# Mutations of a minibinder against a Pedobacter Crp/Fnr family regulator

The target is a Crp/Fnr family transcriptional regulator from Pedobacter.

Target sequence: MKLKKSERELMEICPMNPNTLAKLLEILKKVRDLGEPFDNYLKDVMVAKRCLETHVIHKEGDITESAYFIARGFIIVYYFTEAGVLRVVKIIGPGWIAAGQGFLSHKKSIYNLMILKDSLVLEITYEQMQRGYVEVPGMQELAMVTKEDLYDEDLLVVEMLGKTGEQRVIDFYTKFPMLLKLPRLIQDQYIASHLYLSIDHFQHIRSALLKNKILPVKPS

Starting minibinder sequence: DDDDDEDDGIEVEVEYDPKTQEVKVKVEVEGIDPDDLGVRPIVDDGTVYVTAGDDVIAVVDKDYPVTAETIRKATRRGLRKHLSQ

All structures and outcomes described here come from computation, and none from measurement.

## The 61–64 loop and the binder's strands

The first mutant combines Thr20Ser, Glu22Asp, Asp63Asn and Tyr64Gln, and its predicted interface is far less stable than that of the starting design. It cannot be placed reliably on the target. Binder Thr20 and Glu22 have no lasting contacts to lose, whereas Asp63 and Tyr64 both lie against target Asn17. Asp63 also hydrogen-bonds to that residue through the backbone, and Tyr64 bonds to the backbone of target Pro15. Removing a charge and an aromatic ring from this loop is the likelier cause, though the mutations are not separated. The starting sequence remains the working design.

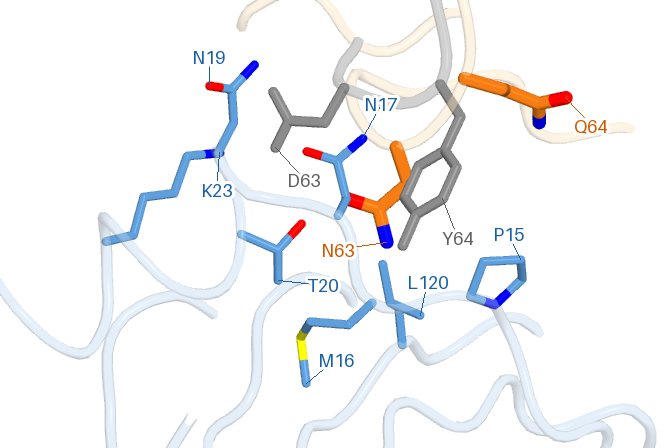
Asp63Asn and Tyr64Gln laid onto the earlier pose near target Pro15 and Asn17, with old side chains gray, new ones orange and target residues blue. In every panel, a dashed line is a polar contact in that particular model; the discussion ignores those that don't recur across predictions.

With Asp44Glu, Tyr49Leu, Asp54Ser and Asp63Asn, the binder is likely much looser than the working design. No dependable complex emerges, and the mutant is dropped. In the working design, Asp44 forms a salt bridge with target Lys181 and touches Met178, Tyr49 rests on Leu182, and Asp54 and Asp63 meet Arg184 and Asn17, respectively. Several patches are disturbed at once, so no single mutation can be blamed.

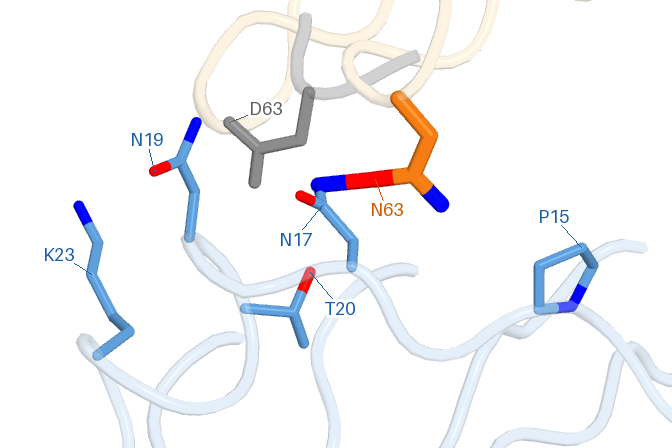
Asp63Asn beside target Asn17, Asn19, Thr20 and Lys23.

Under Val43Asp, Thr47Trp, Tyr49Asp and Asp54Tyr, predicted affinity falls sharply. The binder's position is again unresolved, and none of these is kept. Tyr49Asp puts a carboxylate where a ring covers the hydrophobic target Leu182, while Val43Asp alters a strand residue whose backbone bonds to target Lys181. Bulky rings also replace Thr47, which only grazes target Arg72, and Asp54, next to Arg184. Misplaced charge and crowding are both plausible causes.

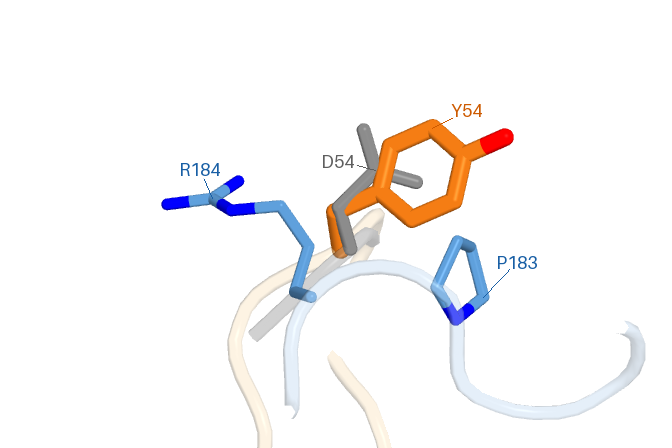
Asp54Tyr laid onto the earlier pose, with target Pro183 and Arg184.

## Strand 3 and the outer loops

Ile42Val yields a binder predicted to be equivalent to the working design. Both side chains, on binder strand 3, sit against target Lys181 and Leu182. Valine keeps the branched hydrophobic shape that suits a strand, and isoleucine's additional carbon appears dispensable. The working design is unchanged.

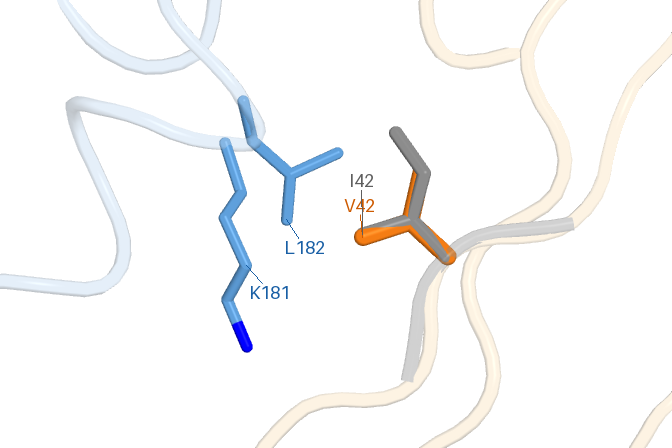
Ile42Val next to target Lys181 and Leu182.

The Glu6Asp mutant is also judged an equivalent binder in the prediction, and is not adopted. Position 6 lies in the acidic N-terminal loop and makes no persistent contact with the target as either residue. Shortening the side chain while keeping its charge leaves little for the interface to respond to.

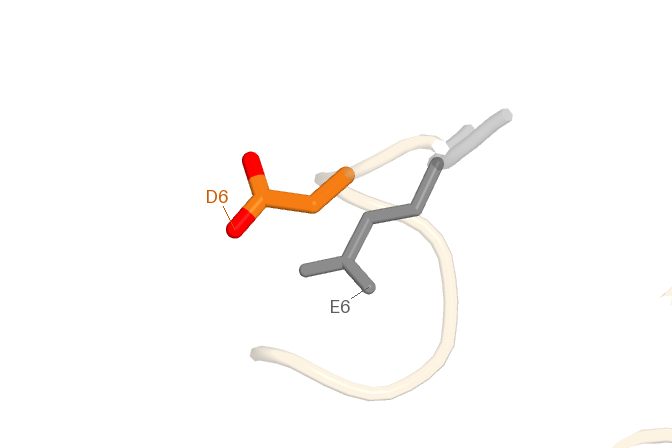
Glu6Asp, with no target residue close enough to be drawn.

The modelled grip of the Asp54His mutant is no tighter or looser than before. Histidine leans against target Arg184 from this binder loop, just as aspartate does. The salt bridge to that arginine comes from neighboring binder Asp55, which may explain why position 54 can give up its negative charge. Asp54 stays in the working design.

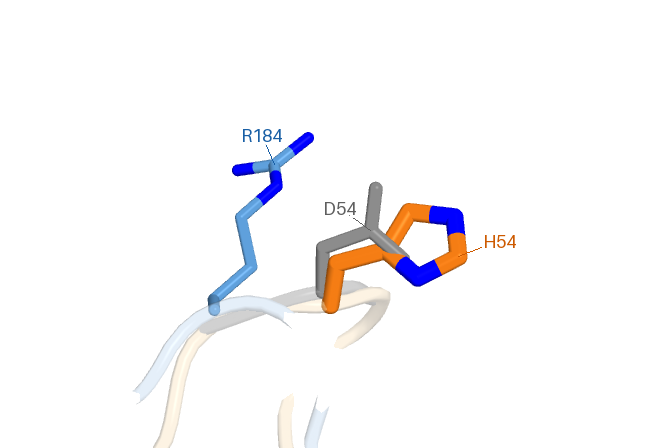
Asp54His beside target Arg184.

The predicted interface after Val43Ile is about as stable as before. This strand residue reaches target Lys181 through a backbone hydrogen bond, which isoleucine preserves. A main-chain contact would be expected to tolerate an exchange between two similar, strand-favoring side chains. Val43 is retained.

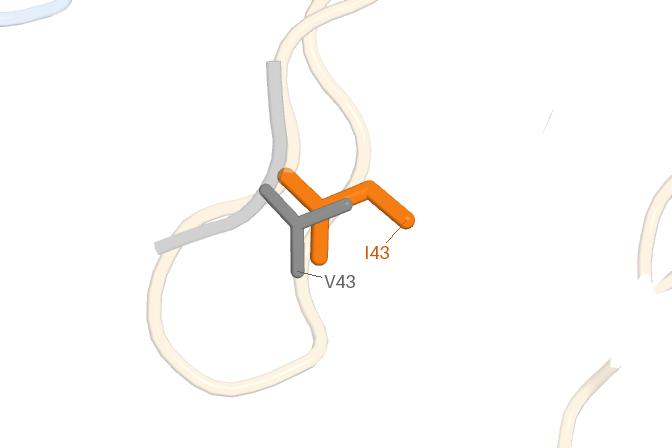
Val43Ile, with no target residue near enough to appear.

## The Arg72 and Asn17 patches

Asp61Ser likely makes the binder far looser than the working design. Binder Asp61 lies against target Arg72 and forms a salt bridge with it, and with serine the complex no longer settles into a credible arrangement. Serine is shorter and neutral, so it cannot supply that ion pair. Because this mutation stands alone, it suggests that Asp61 is an anchor of the interface, and the aspartate is kept.

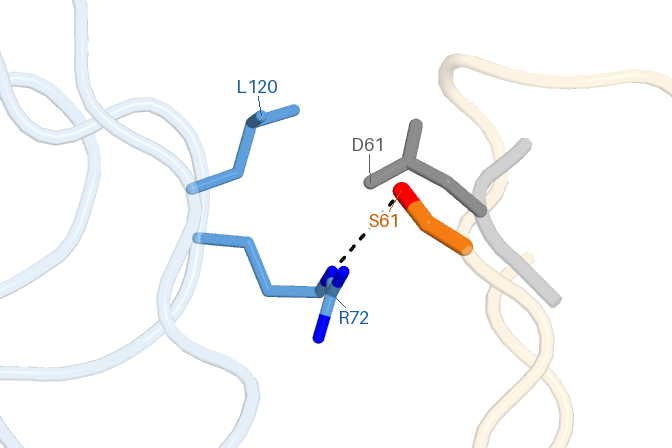
Asp61Ser with target Arg72 and Leu120.

Under Tyr64Arg, predicted affinity goes down. The tyrosine's hydrogen bond to the backbone of target Pro15 and its contact with Asn17 disappear, and the new arginine sits near the like-charged target Arg50. The binder loop also changes partners: Asp63 gives up its backbone bond to Asn17 and pairs with Arg50, while Lys62 gains a backbone bond to Asn17. These new contacts apparently do not make up for the tyrosine, and charge repulsion may add to the cost. The mutation is discarded.

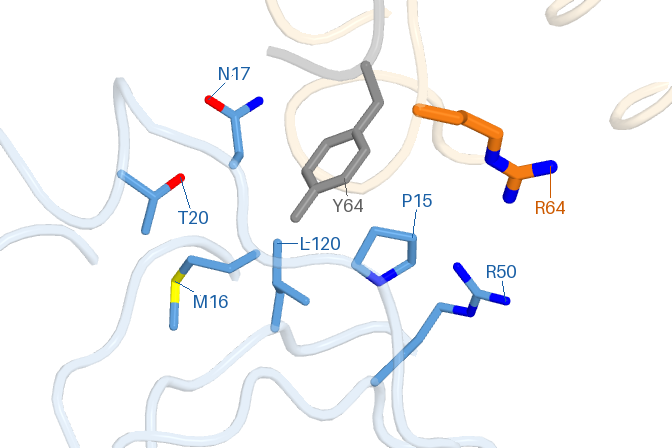
Tyr64Arg among target Pro15, Asn17, Arg50 and Leu120.

Thr47Asn yields a binder predicted to be tighter. On binder strand 4, threonine only brushes target Arg72, whereas asparagine rests against it. The amide reaches farther from the backbone and offers a polar surface compatible with arginine, so a closer fit is a reasonable explanation, although no new hydrogen bond is seen. This mutant becomes the working design.

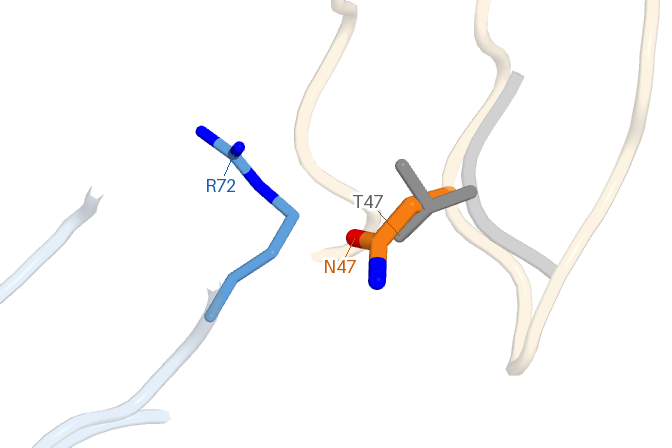
Thr47Asn beside target Arg72.

The mutant carrying Glu6Asp, Ala52Val, Tyr64Phe and His82Lys is predicted to be an impaired binder. Binder positions 6, 52 and 82 have no lasting target contact before or after. Tyr64, however, now nestles among target Cys14, Pro15, Asn17 and Leu120 while bonding to the Pro15 backbone, and phenylalanine holds none of these contacts. This suggests that the hydroxyl helps to seat the ring, though the other mutations may contribute. Elsewhere, binder Asp54 gains contact with target Pro183, and binder Lys81 comes near the like-charged target Lys117. The set is not carried forward.

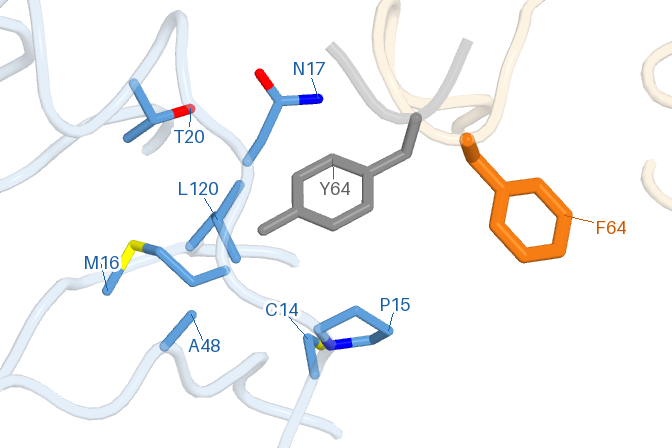
Tyr64Phe with target Cys14, Pro15, Asn17 and Leu120.

## The face toward Lys181 and Leu182

After Asp1Ser, Ile42Val, Val56Ala and Pro65Gly, the predicted interface is more stable. Val42 keeps the contacts with target Lys181 and Leu182. Binder Val56 skims target Lys117, Asp118, Leu182 and Leu185, and the smaller alanine skims only Lys117 and Leu185. Positions 1 and 65 make no sustained contact, while binder Asp54 gains one with target Pro183.

These small differences do not clearly explain the gain. Ile42Val made no difference alone in the earlier background, and glycine might let the loop around Tyr64 relax, but no mutation can be credited individually. All four join Asn47 in the working design.

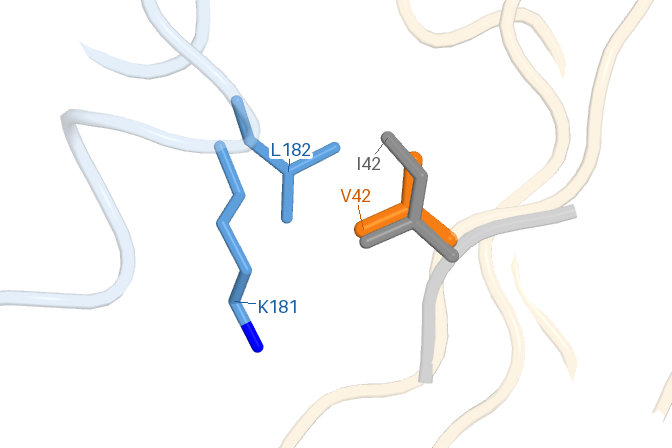
Ile42Val against target Lys181 and Leu182.

With Asp44Ser, Tyr49Phe, Asp54Gly and Asp61Thr, the binder is likely much looser than the working design. The prediction finds no trustworthy placement, and the mutant is dropped. Neutral residues replace the salt-bridge partners of both target Lys181 and Arg72. Binder Tyr49, lying on target Leu182 and Leu185, also loses its hydroxyl, and position 54 loses the side chain next to Pro183 and Arg184. Given the Asp61Ser result, the change at 61 could be enough, so little can be concluded about the others.

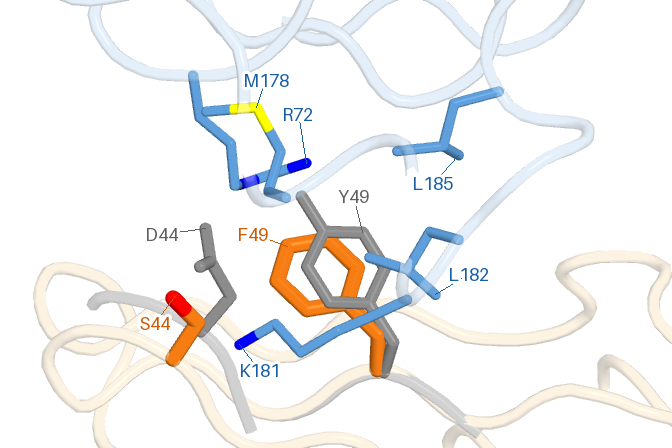
Tyr49Phe and Asp44Ser laid onto the earlier pose, with target Met178, Lys181, Leu182 and Leu185.

Under Val43Gly, Asp44Glu, Tyr49Trp and Asp61Leu, expected affinity drops steeply. The binding arrangement becomes uncertain, and the working design stands. Leucine cannot replace the salt bridge from Asp61 to target Arg72, and glycine may loosen the strand whose backbone meets target Lys181. Glutamate keeps the charge at 44 but lengthens its reach, while tryptophan needs more room over target Leu182 and Leu185. Their separate effects remain unknown.

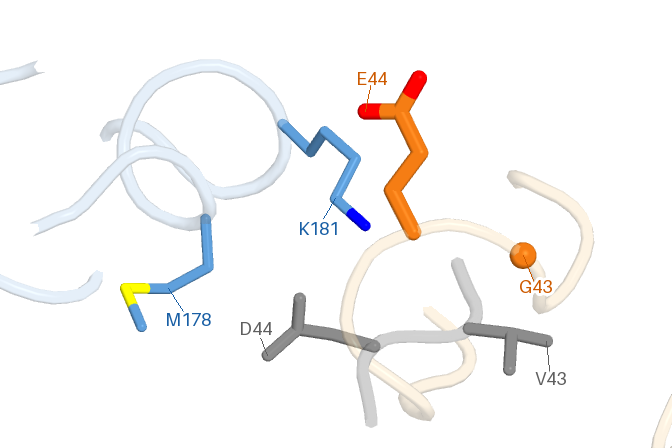
Asp44Glu and Val43Gly laid onto the earlier pose, with target Met178 and Lys181.

Val42Phe yields a binder predicted to be looser. The ring still touches target Lys181 and Leu182, but Lys181 loses both its backbone hydrogen bond with binder Val43 and its salt bridge with Asp44. Binder Tyr49 trades target Leu185 for Met178, and Ala56 gains contact with Leu182. Since isoleucine and valine both fit here, the larger ring probably pushes the strand out of position for its polar contacts. Val42 is kept.

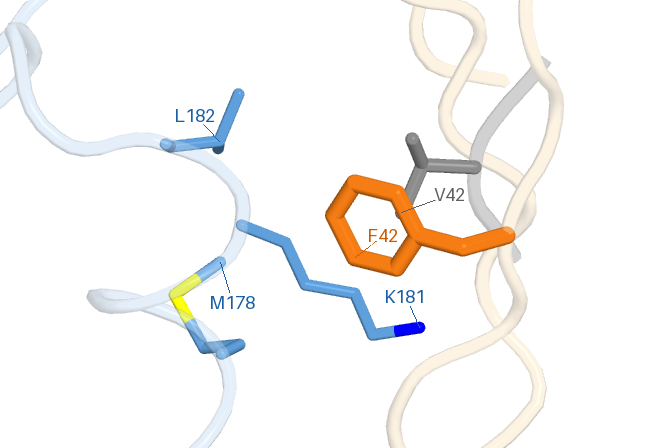
Val42Phe near target Met178, Lys181 and Leu182.

## The loop facing Pro15 and Asn17

The mutant with Asp44Ser, Val59Ile, Asp63Glu and Tyr64Ile is predicted to be a severely impaired binder. It has no well-defined position on the target and is set aside. In the working design, binder Asp63 touches target Asn17 and Asn19, hydrogen-bonds with Asn17 and Thr20, and forms a salt bridge with Lys23. A longer glutamate may not fit this network. The mutant also removes the Tyr64 ring and the charge that pairs with target Lys181, and enlarges Val59 against target Arg72 and Asp118. Any of these could contribute.

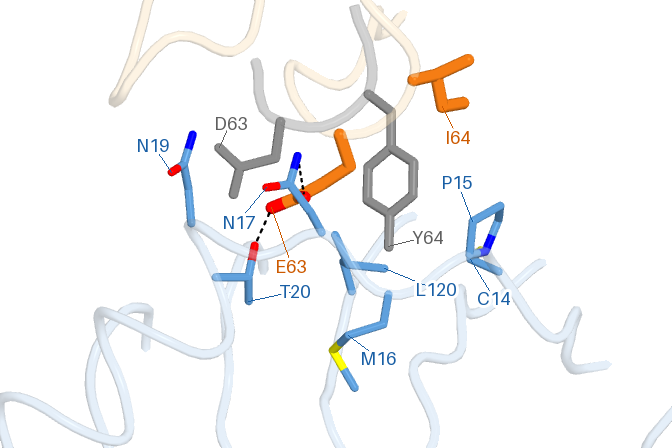
Asp63Glu and Tyr64Ile with target Pro15, Asn17, Asn19, Thr20 and Leu120.

The Tyr64Asp mutant's modelled grip is far looser than before. Aspartate forms a salt bridge with target Arg50 but abandons the contacts with Cys14, Pro15, Asn17 and Leu120, including the bond to the Pro15 backbone. Binder Tyr49 also loses touch with target Leu185. Both a positive and a negative residue thus fare worse at position 64, suggesting that the tyrosine's fit matters more than the charge presented to Arg50. Tyr64 is retained.

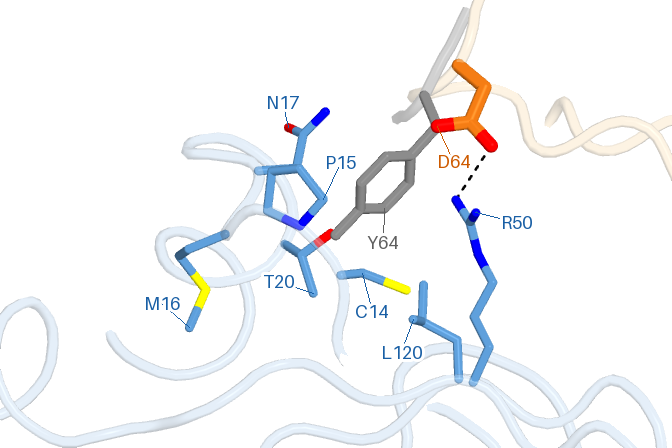
Tyr64Asp among target Cys14, Pro15, Asn17, Arg50 and Leu120.

## The interface as a whole

The best design carries Asp1Ser, Ile42Val, Thr47Asn, Val56Ala and Pro65Gly. It is predicted to bind far better than the starting design, and its interface is modelled with confidence.

Final sequence: SDDDDEDDGIEVEVEYDPKTQEVKVKVEVEGIDPDDLGVRPVVDDGNVYVTAGDDAIAVVDKDYGVTAETIRKATRRGLRKHLSQ

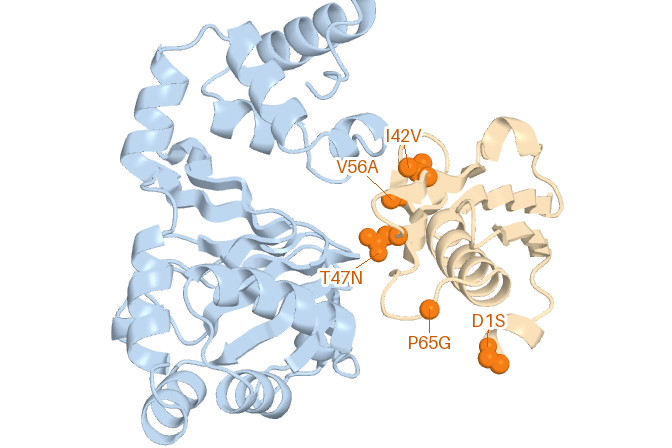
The final complex, with the target pale blue, the binder pale orange and side chains that differ from the start as orange spheres.

The predictions favor a binder that presents acidic side chains to this target's basic residues. The clearest case is binder Asp61, paired with target Arg72 and supported by Asn47 and Val59. Binder Asp44, Asp55 and Asp63 pair with target Lys181, Arg184 and Lys23, respectively, although none is tested alone. Binder Lys81 adds a salt bridge of the opposite polarity with target Glu53.

At binder position 64, the predictions favor tyrosine, with its ring among target Cys14, Pro15, Asn17 and Leu120 and its hydroxyl reaching the Pro15 backbone. Near target Lys181 and Leu182, they favor valine or isoleucine at 42 and 43, preserving the backbone hydrogen bond from 43. Tyr49 covers target Leu182 and Leu185, but its replacements appear only in combined mutants. Position 54 tolerates histidine as well as aspartate.

The changes to avoid, on these predictions, are removing the carboxylate at 61, placing a bulky ring at 42, and trading Tyr64 for a charged residue, even one that gains a salt bridge.